# Mutating a minibinder against a DUF2255 family protein

A tryptophan sits on a loop of the target, a DUF2255 family protein from Microbacteriaceae, in a site that also includes a short strand, charged loop residues and a helix rich in serine and threonine. An 89-residue minibinder was mutated against this site. All structures and binding outcomes described here came from computation, not measurement.

Target sequence: MSTWNPDDLSALERAREVRVAGRRADGTLRPLVTIWDVVVDGAVYVRSARGAEGGWYRGVLAGTGGALEWDGTPRDVVYASDSSADEAVDAAYFAKYGDTSSSRTMIAPGAVATTLRVDPA

Starting binder sequence: MSKELEKKLEKLFKAIDEFFGDEDHGYITVYGAPLIEVGKQYRKGELTAEEAAKKLKEISKELAEDSKRVYKAFEKYLKKKPELLKLLQ

In the starting model, the binder's V30 and Y31 lay against that tryptophan, target W36. The binder's E23 and G26, in the loop before helix 2, met the target's G55, W56 and T34, while helix 3 faced target S101. Each design was built from the baseline, the best design up to that point, and compared with it. Mutations always refer to the binder.

## Design 1: E23R/P34E/E62K

E23R/P34E/E62K was predicted to bind far more weakly. The binder's E23 had hydrogen-bonded to the backbone of target G55 and W56, its E62 had bonded to target S101, and its P34 had rested on target S101 and S102. The mutant could not be placed reliably. Positive side chains cannot replace glutamate as hydrogen-bond acceptors, a plausible cause, although the lost proline may also have mattered.

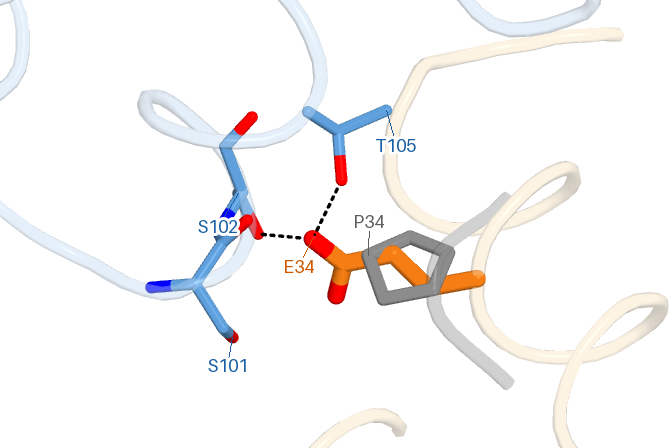
P34E near target S101, S102 and T105, with the old side chain gray, the new one orange and target residues blue. These views use one predicted model apiece and draw its polar contacts as dashes; the text counts only contacts that most of the models share.

## Design 2: I28L/I59D

I28L/I59D was expected to be a weaker binder. At binder position 28, leucine only grazed target T34, as isoleucine had. In helix 3, I59 had leaned on target S101, which aspartate hardly reached. Trading that contact for a charge may have been the cost, but neither mutation was tested alone.

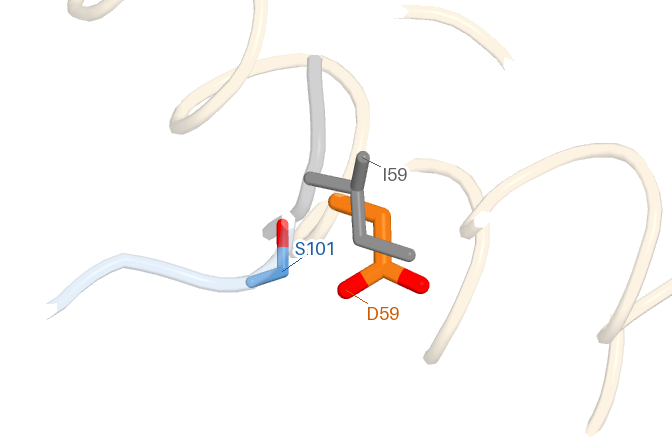
I59D beside target S101.

## Design 3: E23L/G26R/A33K

E23L/G26R/A33K was predicted to be severely damaging, and no dependable bound arrangement emerged. Leucine could not supply the side-chain hydrogen bonds of binder E23. The binder's G26 had bonded to target T34 through its backbone, and its A33 had fitted against target A49, so long, charged replacements may have crowded both spots.

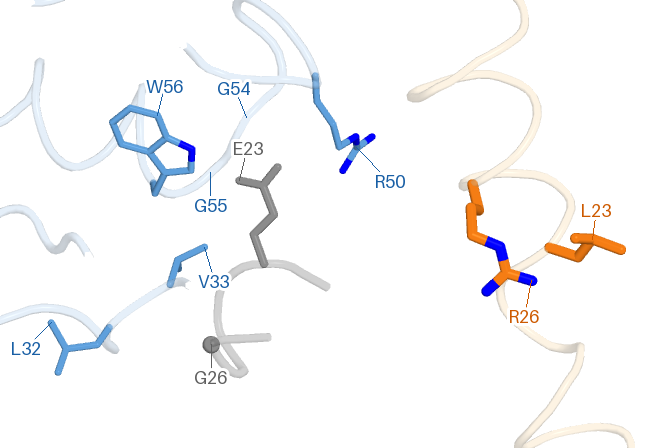
E23L and G26R, laid onto the earlier design's pose, near target V33, R50, G55 and W56.

## Design 4: I28Q/V30L/P34S

With I28Q/V30L/P34S, the design was predicted to bind much worse. Binder V30 had nestled among target W36, A49 and M106, while binder P34 had covered target S101 and S102. Reshaping both may have spoiled the fit of helix 2, though the mutant's position was too uncertain to show this.

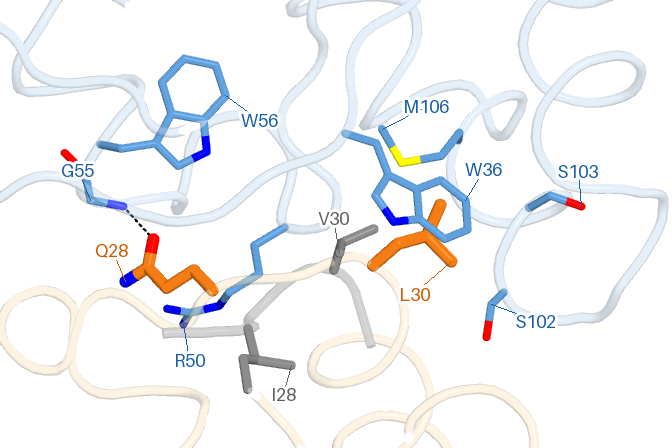
V30L and I28Q, with target residues including W36, R50, S102 and M106.

## Design 5: I36F/D66L

I36F/D66L was predicted to be tolerated, with binding about unchanged. Binder position 36 had no consistent target contact either way. At binder position 66, aspartate had skimmed target R16 and T100, whereas leucine settled against target W36, Y97 and T100.

Elsewhere, binder A33 exchanged target A49 for T105, and binder K40 lost its salt bridge to target E53. Gains and losses may have cancelled. The starting design remained the baseline.

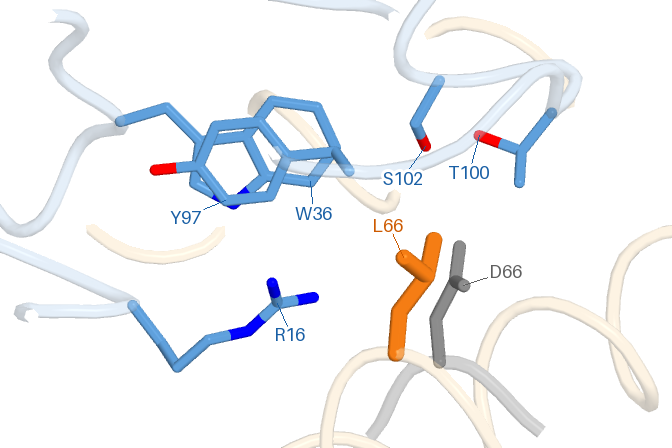
D66L among target R16, W36, Y97, T100 and S102.

## Design 6: I59T/E62F

I59T/E62F was predicted to diminish binding sharply. Binder position 59 lost touch with target S101. Phenylalanine at position 62 still lay against that serine but lacked the glutamate's hydrogen bonds, and binder P34 left target S102. New contacts, including bonds from binder D66 to target S101 and S102, apparently did not compensate. This polar patch seemed to need more than a ring covering it.

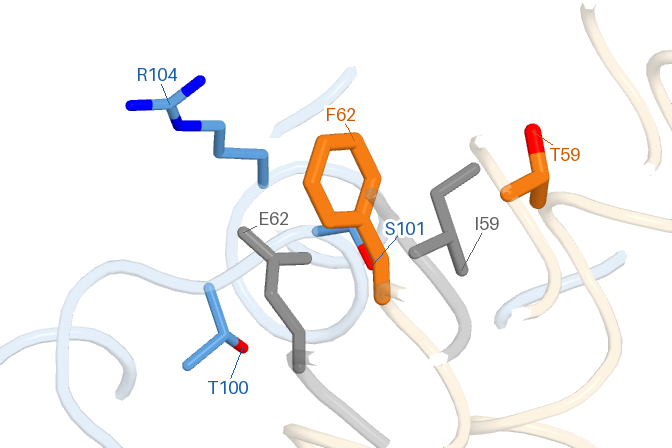
E62F and I59T near target T100, S101 and R104.

## Design 7: A33E/K40M/E62Q

A33E/K40M/E62Q was expected to be a far weaker binder and gave no trustworthy model of the complex. The mutations put a charge where alanine had met target A49, removed the lysine paired with target E53, and neutralized the glutamate at target S101. Glutamine can still hydrogen-bond, but whether it was an adequate substitute could not be separated from the other changes.

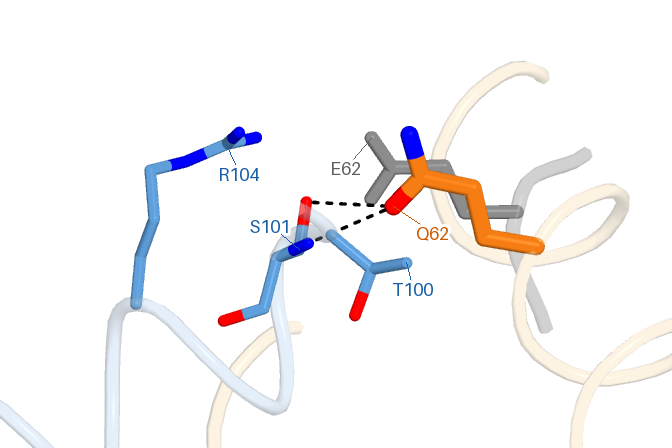
E62Q beside target T100, S101 and R104.

## Design 8: E23R/Y31R/R69Y

E23R/Y31R/R69Y was predicted to bind far worse, and its placement was unresolved. Binder Y31 had lain against target W36 and hydrogen-bonded to it and to target E17. Binder R69 had formed a salt bridge with the same glutamate. With binder E23 also replaced, separate polar anchors were probably disrupted together.

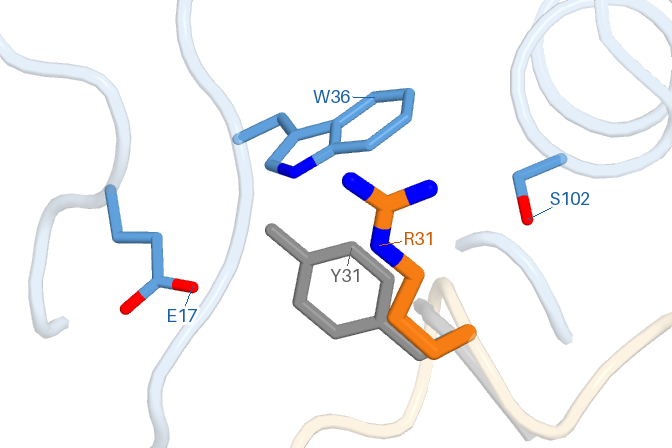
Y31R near target E17, W36 and S102.

## Design 9: A33V/P34I

A33V/P34I was predicted to be highly damaging. The binder's alanine and proline had sat against target A49, S101 and S102, and their replacements yielded no convincing complex. Both new side chains were nonpolar, which suggested a problem of shape: β-branched residues may have been too bulky here, or the backbone may have depended on proline.

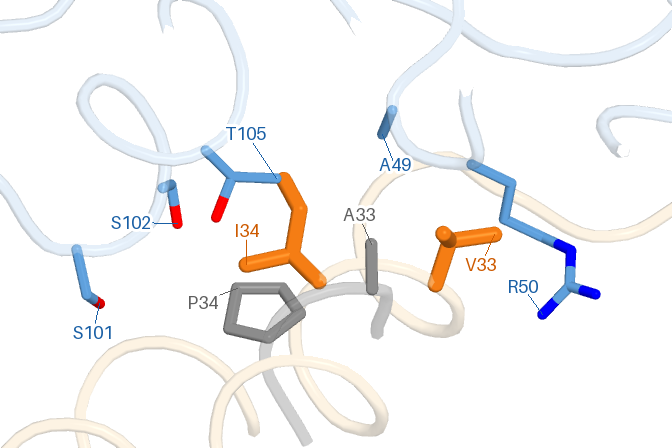
P34I and A33V near target A49, R50, S101, S102 and T105.

## Design 10: Y27H/Y31K

Y27H/Y31K was predicted to bind much more weakly. Binder position 27 only brushed target T34 before and after. At position 31, lysine lost the tyrosine's hydrogen bonds to target E17 and W36 and scarcely met the tryptophan. Despite its charge, it formed no salt bridge with target E17. Binder I59 also left target S101. The contacts pointed toward position 31 without proving it responsible.

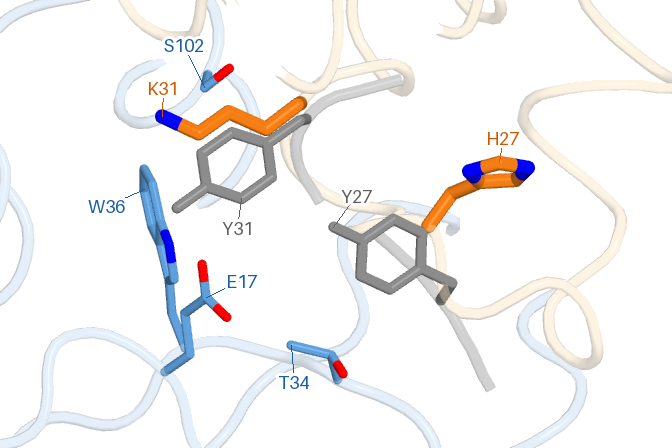
Y31K and Y27H with target E17, T34, W36 and S102.

## Design 11: Y31W/D66P

A large loss of binding was predicted for Y31W/D66P. The new tryptophan still leaned on target W36, but the tyrosine's hydrogen bonds were gone. Binder P66 made no lasting contact, and binder I59 slipped off target S101. An aromatic ring alone may have been insufficient at position 31, or proline may have distorted helix 3.

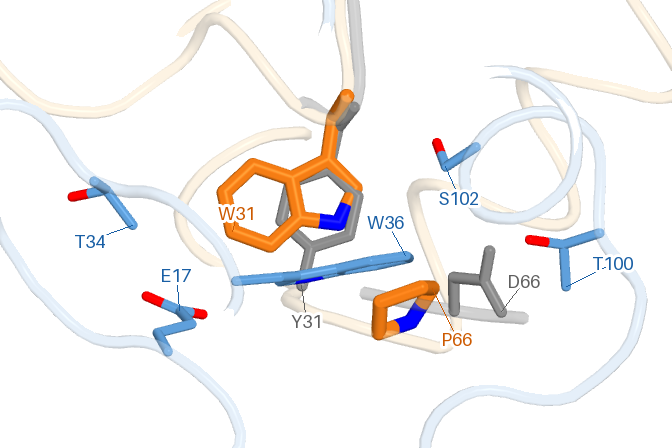
Y31W and D66P with target E17, T34, W36, T100 and S102.

## Design 12: I28S/I36F/D66L

I28S/I36F/D66L was predicted to bind more tightly and became the baseline. Binder L66 rested on target W36 and T100, while binder F36 had no regular partner on the target. Binder D24 gained contact with target P31, and the binder's K40 and I59 lost their contacts.

This design differed from design 5 only by I28S, so serine made the difference in that background. Yet it touched target T34 as lightly as isoleucine had, leaving the gain unexplained by its own contacts. A smaller residue may have let the loop settle differently.

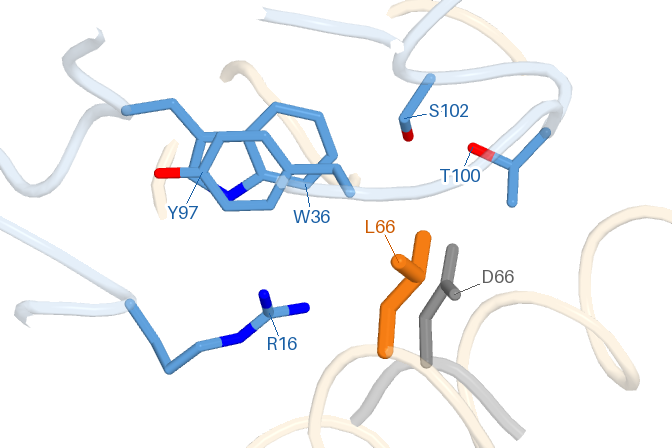
D66L with target R16, W36, Y97, T100 and S102.

## Design 13: D24Y/L63N

D24Y/L63N was predicted to boost binding, and both mutations were carried forward. In the binder's loop, aspartate had reached only target P31, whereas tyrosine spanned target P31 and V33. A broad ring plausibly suited those nonpolar side chains better than a carboxylate. Binder N63 gained a faint contact with target S102 and may also have contributed.

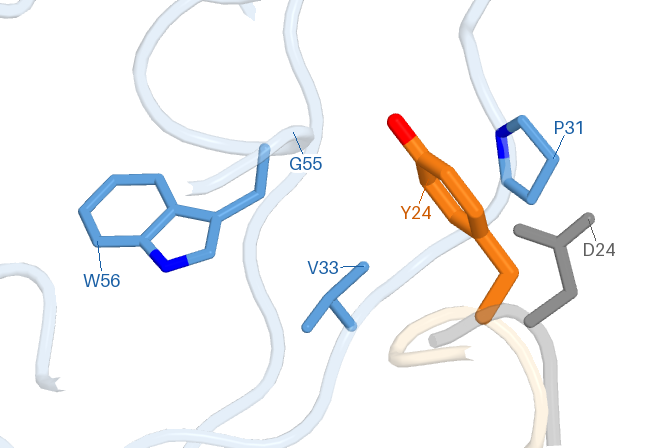
D24Y near target P31, V33, G55 and W56.

## Design 14: L35Y/E58K

L35Y/E58K was predicted to be advantageous, and the pair joined the baseline. Binder position 35 had no persistent target contact as either residue, and binder K58 only just reached target S101. The contacts did not explain the improvement. Effects on the binder's own fold or overall charge were possibilities.

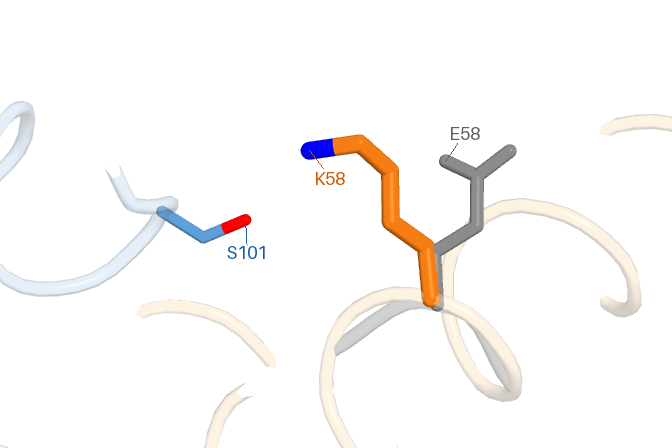
E58K beside target S101.

## Design 15: S28Q/L66I

S28Q/L66I was expected to be a much weaker binder. In the current baseline, binder S28 lay against target T34 and hydrogen-bonded to its backbone. Glutamine still bonded to that threonine, but no longer to its backbone. Isoleucine at position 66 kept target W36 and T100 but missed target Y97, which leucine reached in this baseline, and binder E62 sat less snugly on target S101. Exact reach and branching seemed to matter at one or both positions.

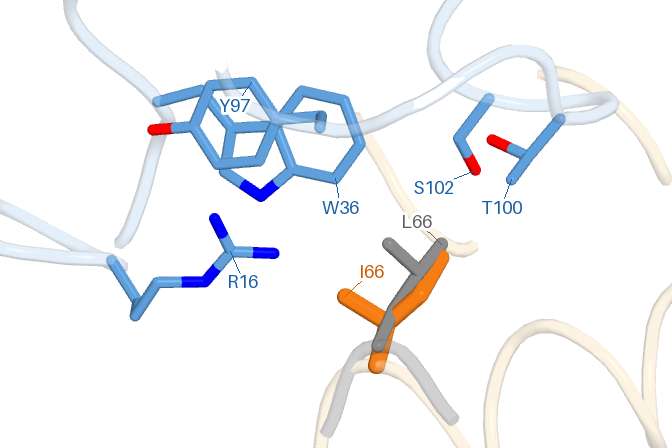
L66I among target R16, W36, Y97, T100 and S102.

## Design 16: T29V/V30P

T29V/V30P was predicted to bind worse. Binder position 29 stayed against target R50. Proline at position 30 kept the contact with target W36 and the backbone bond to target S102, but both it and binder A33 lost target A49. Helix 2 may therefore have fitted less closely against that target loop.

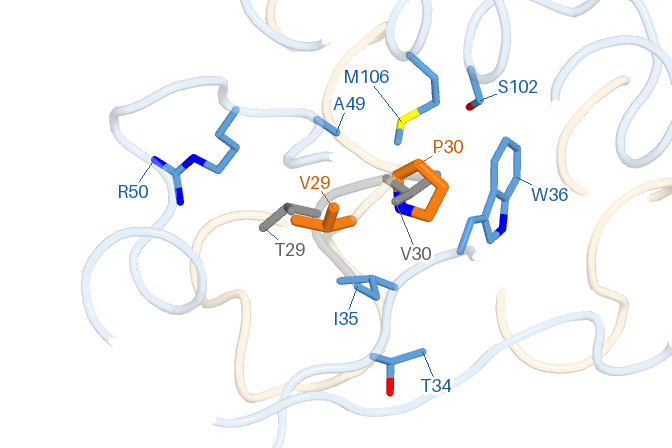
V30P and T29V with target residues including W36, A49, R50 and S102.

## Design 17: Y24D/V30I/L66D

Y24D/V30I/L66D was predicted to diminish binding. Restoring aspartate at binder position 24 gave up target V33, and isoleucine at position 30 exchanged target A49 for I35. Binder D66 formed a salt bridge with target R16 in place of the leucine's contacts with target W36, Y97 and T100. The new charge pair apparently could not offset the nonpolar contact lost across the design.

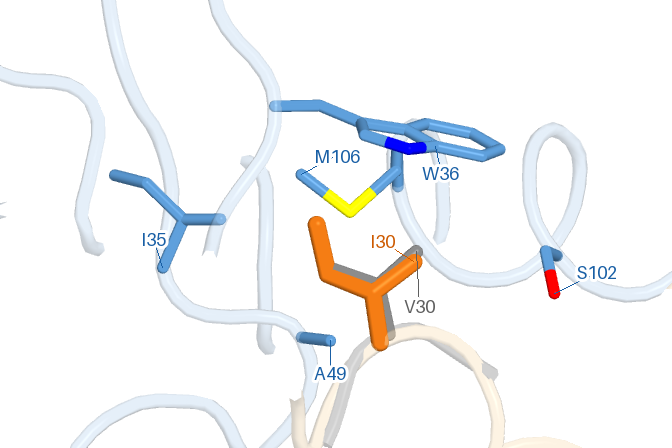
V30I among target I35, W36, A49, S102 and M106.

## Design 18: Y24R/E62K/L66N

Y24R/E62K/L66N was predicted to bind far more weakly. The binder's R24 and K62 held no stable contacts, abandoning target P31, V33, T100 and S101, and its N66 merely grazed target R16 and E17. The whole binder shifted: its loop gained contacts with target T34, while its E23 moved from target V33 and G55 to R50. Losing nonpolar contacts and polar anchoring together probably left too little to hold the original arrangement.

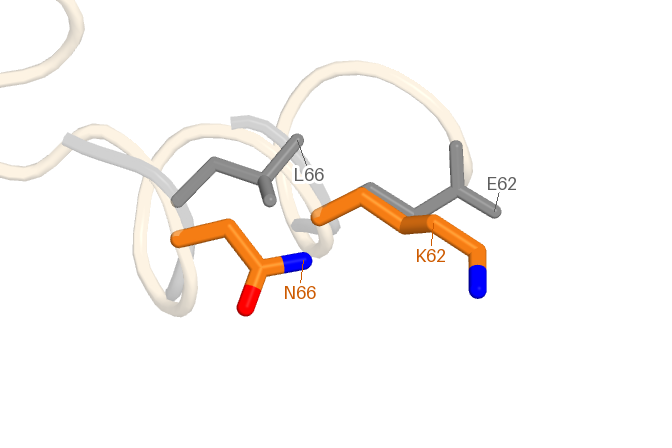
L66N and E62K, with the old binder laid onto the new pose and no target residue close enough to be drawn.

## Design 19: Y27E/T29E/N63L

Y27E/T29E/N63L was predicted to be damaging. Binder E27 gained a hydrogen bond from its backbone to target T34, and binder E29 bonded to target W56 and the backbone of target A49. However, binder E23 lost its hold on target V33 and G55, and position 63 lost its slight contact with target S102. The added glutamates may have displaced the binder's E23, making new bonds at the expense of more useful ones.

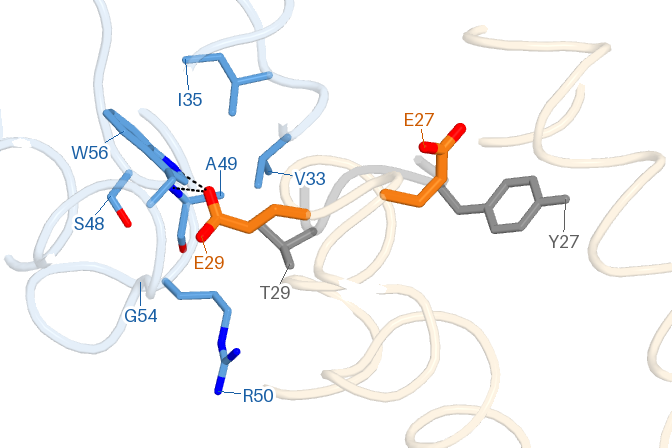
T29E and Y27E with target residues including V33, A49, R50 and W56.

## The final design

Design 14 was the best overall and was predicted to bind far more tightly than the start, with a confidently modelled interface. It carried D24Y/I28S/L35Y/I36F/E58K/L63N/D66L.

Final binder sequence: MSKELEKKLEKLFKAIDEFFGDEYHGYSTVYGAPYFEVGKQYRKGELTAEEAAKKLKKISKENAELSKRVYKAFEKYLKKKPELLKLLQ

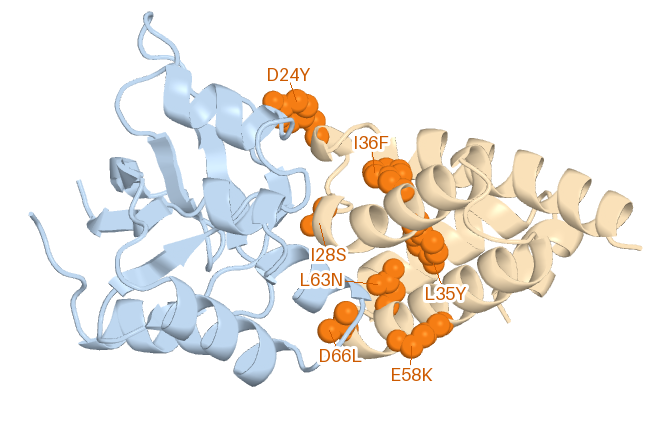
The whole final complex, with the target pale blue, the binder pale orange and side chains that differ from the start as orange spheres.

## What this target wants from a binder

The predictions favored surrounding target W36 with valine at binder position 30, tyrosine at 31 and leucine at 66. The tyrosine offered both a ring and hydrogen bonds, and it shared target E17 with the binder's S67 and R69. The leucine appeared in improved designs only alongside serine at 28.

On either side, the favored designs kept glutamates as hydrogen-bond acceptors: binder E23 for the backbone of target G55 and W56, and binder E62 for target S101. They also had an aromatic residue at 24 over target P31 and V33, a small hydroxyl-bearing residue at 28 beside target T34, and compact alanine and proline at 33 and 34.

The predictions disfavored designs that replaced either glutamate or the tyrosine at 31, enlarged positions 33 and 34, or reshaped position 30. Since these mutations came in groups, the warnings apply most firmly to the combinations tried. A new hydrogen bond or salt bridge did not improve predicted binding in designs that gave up these central contacts.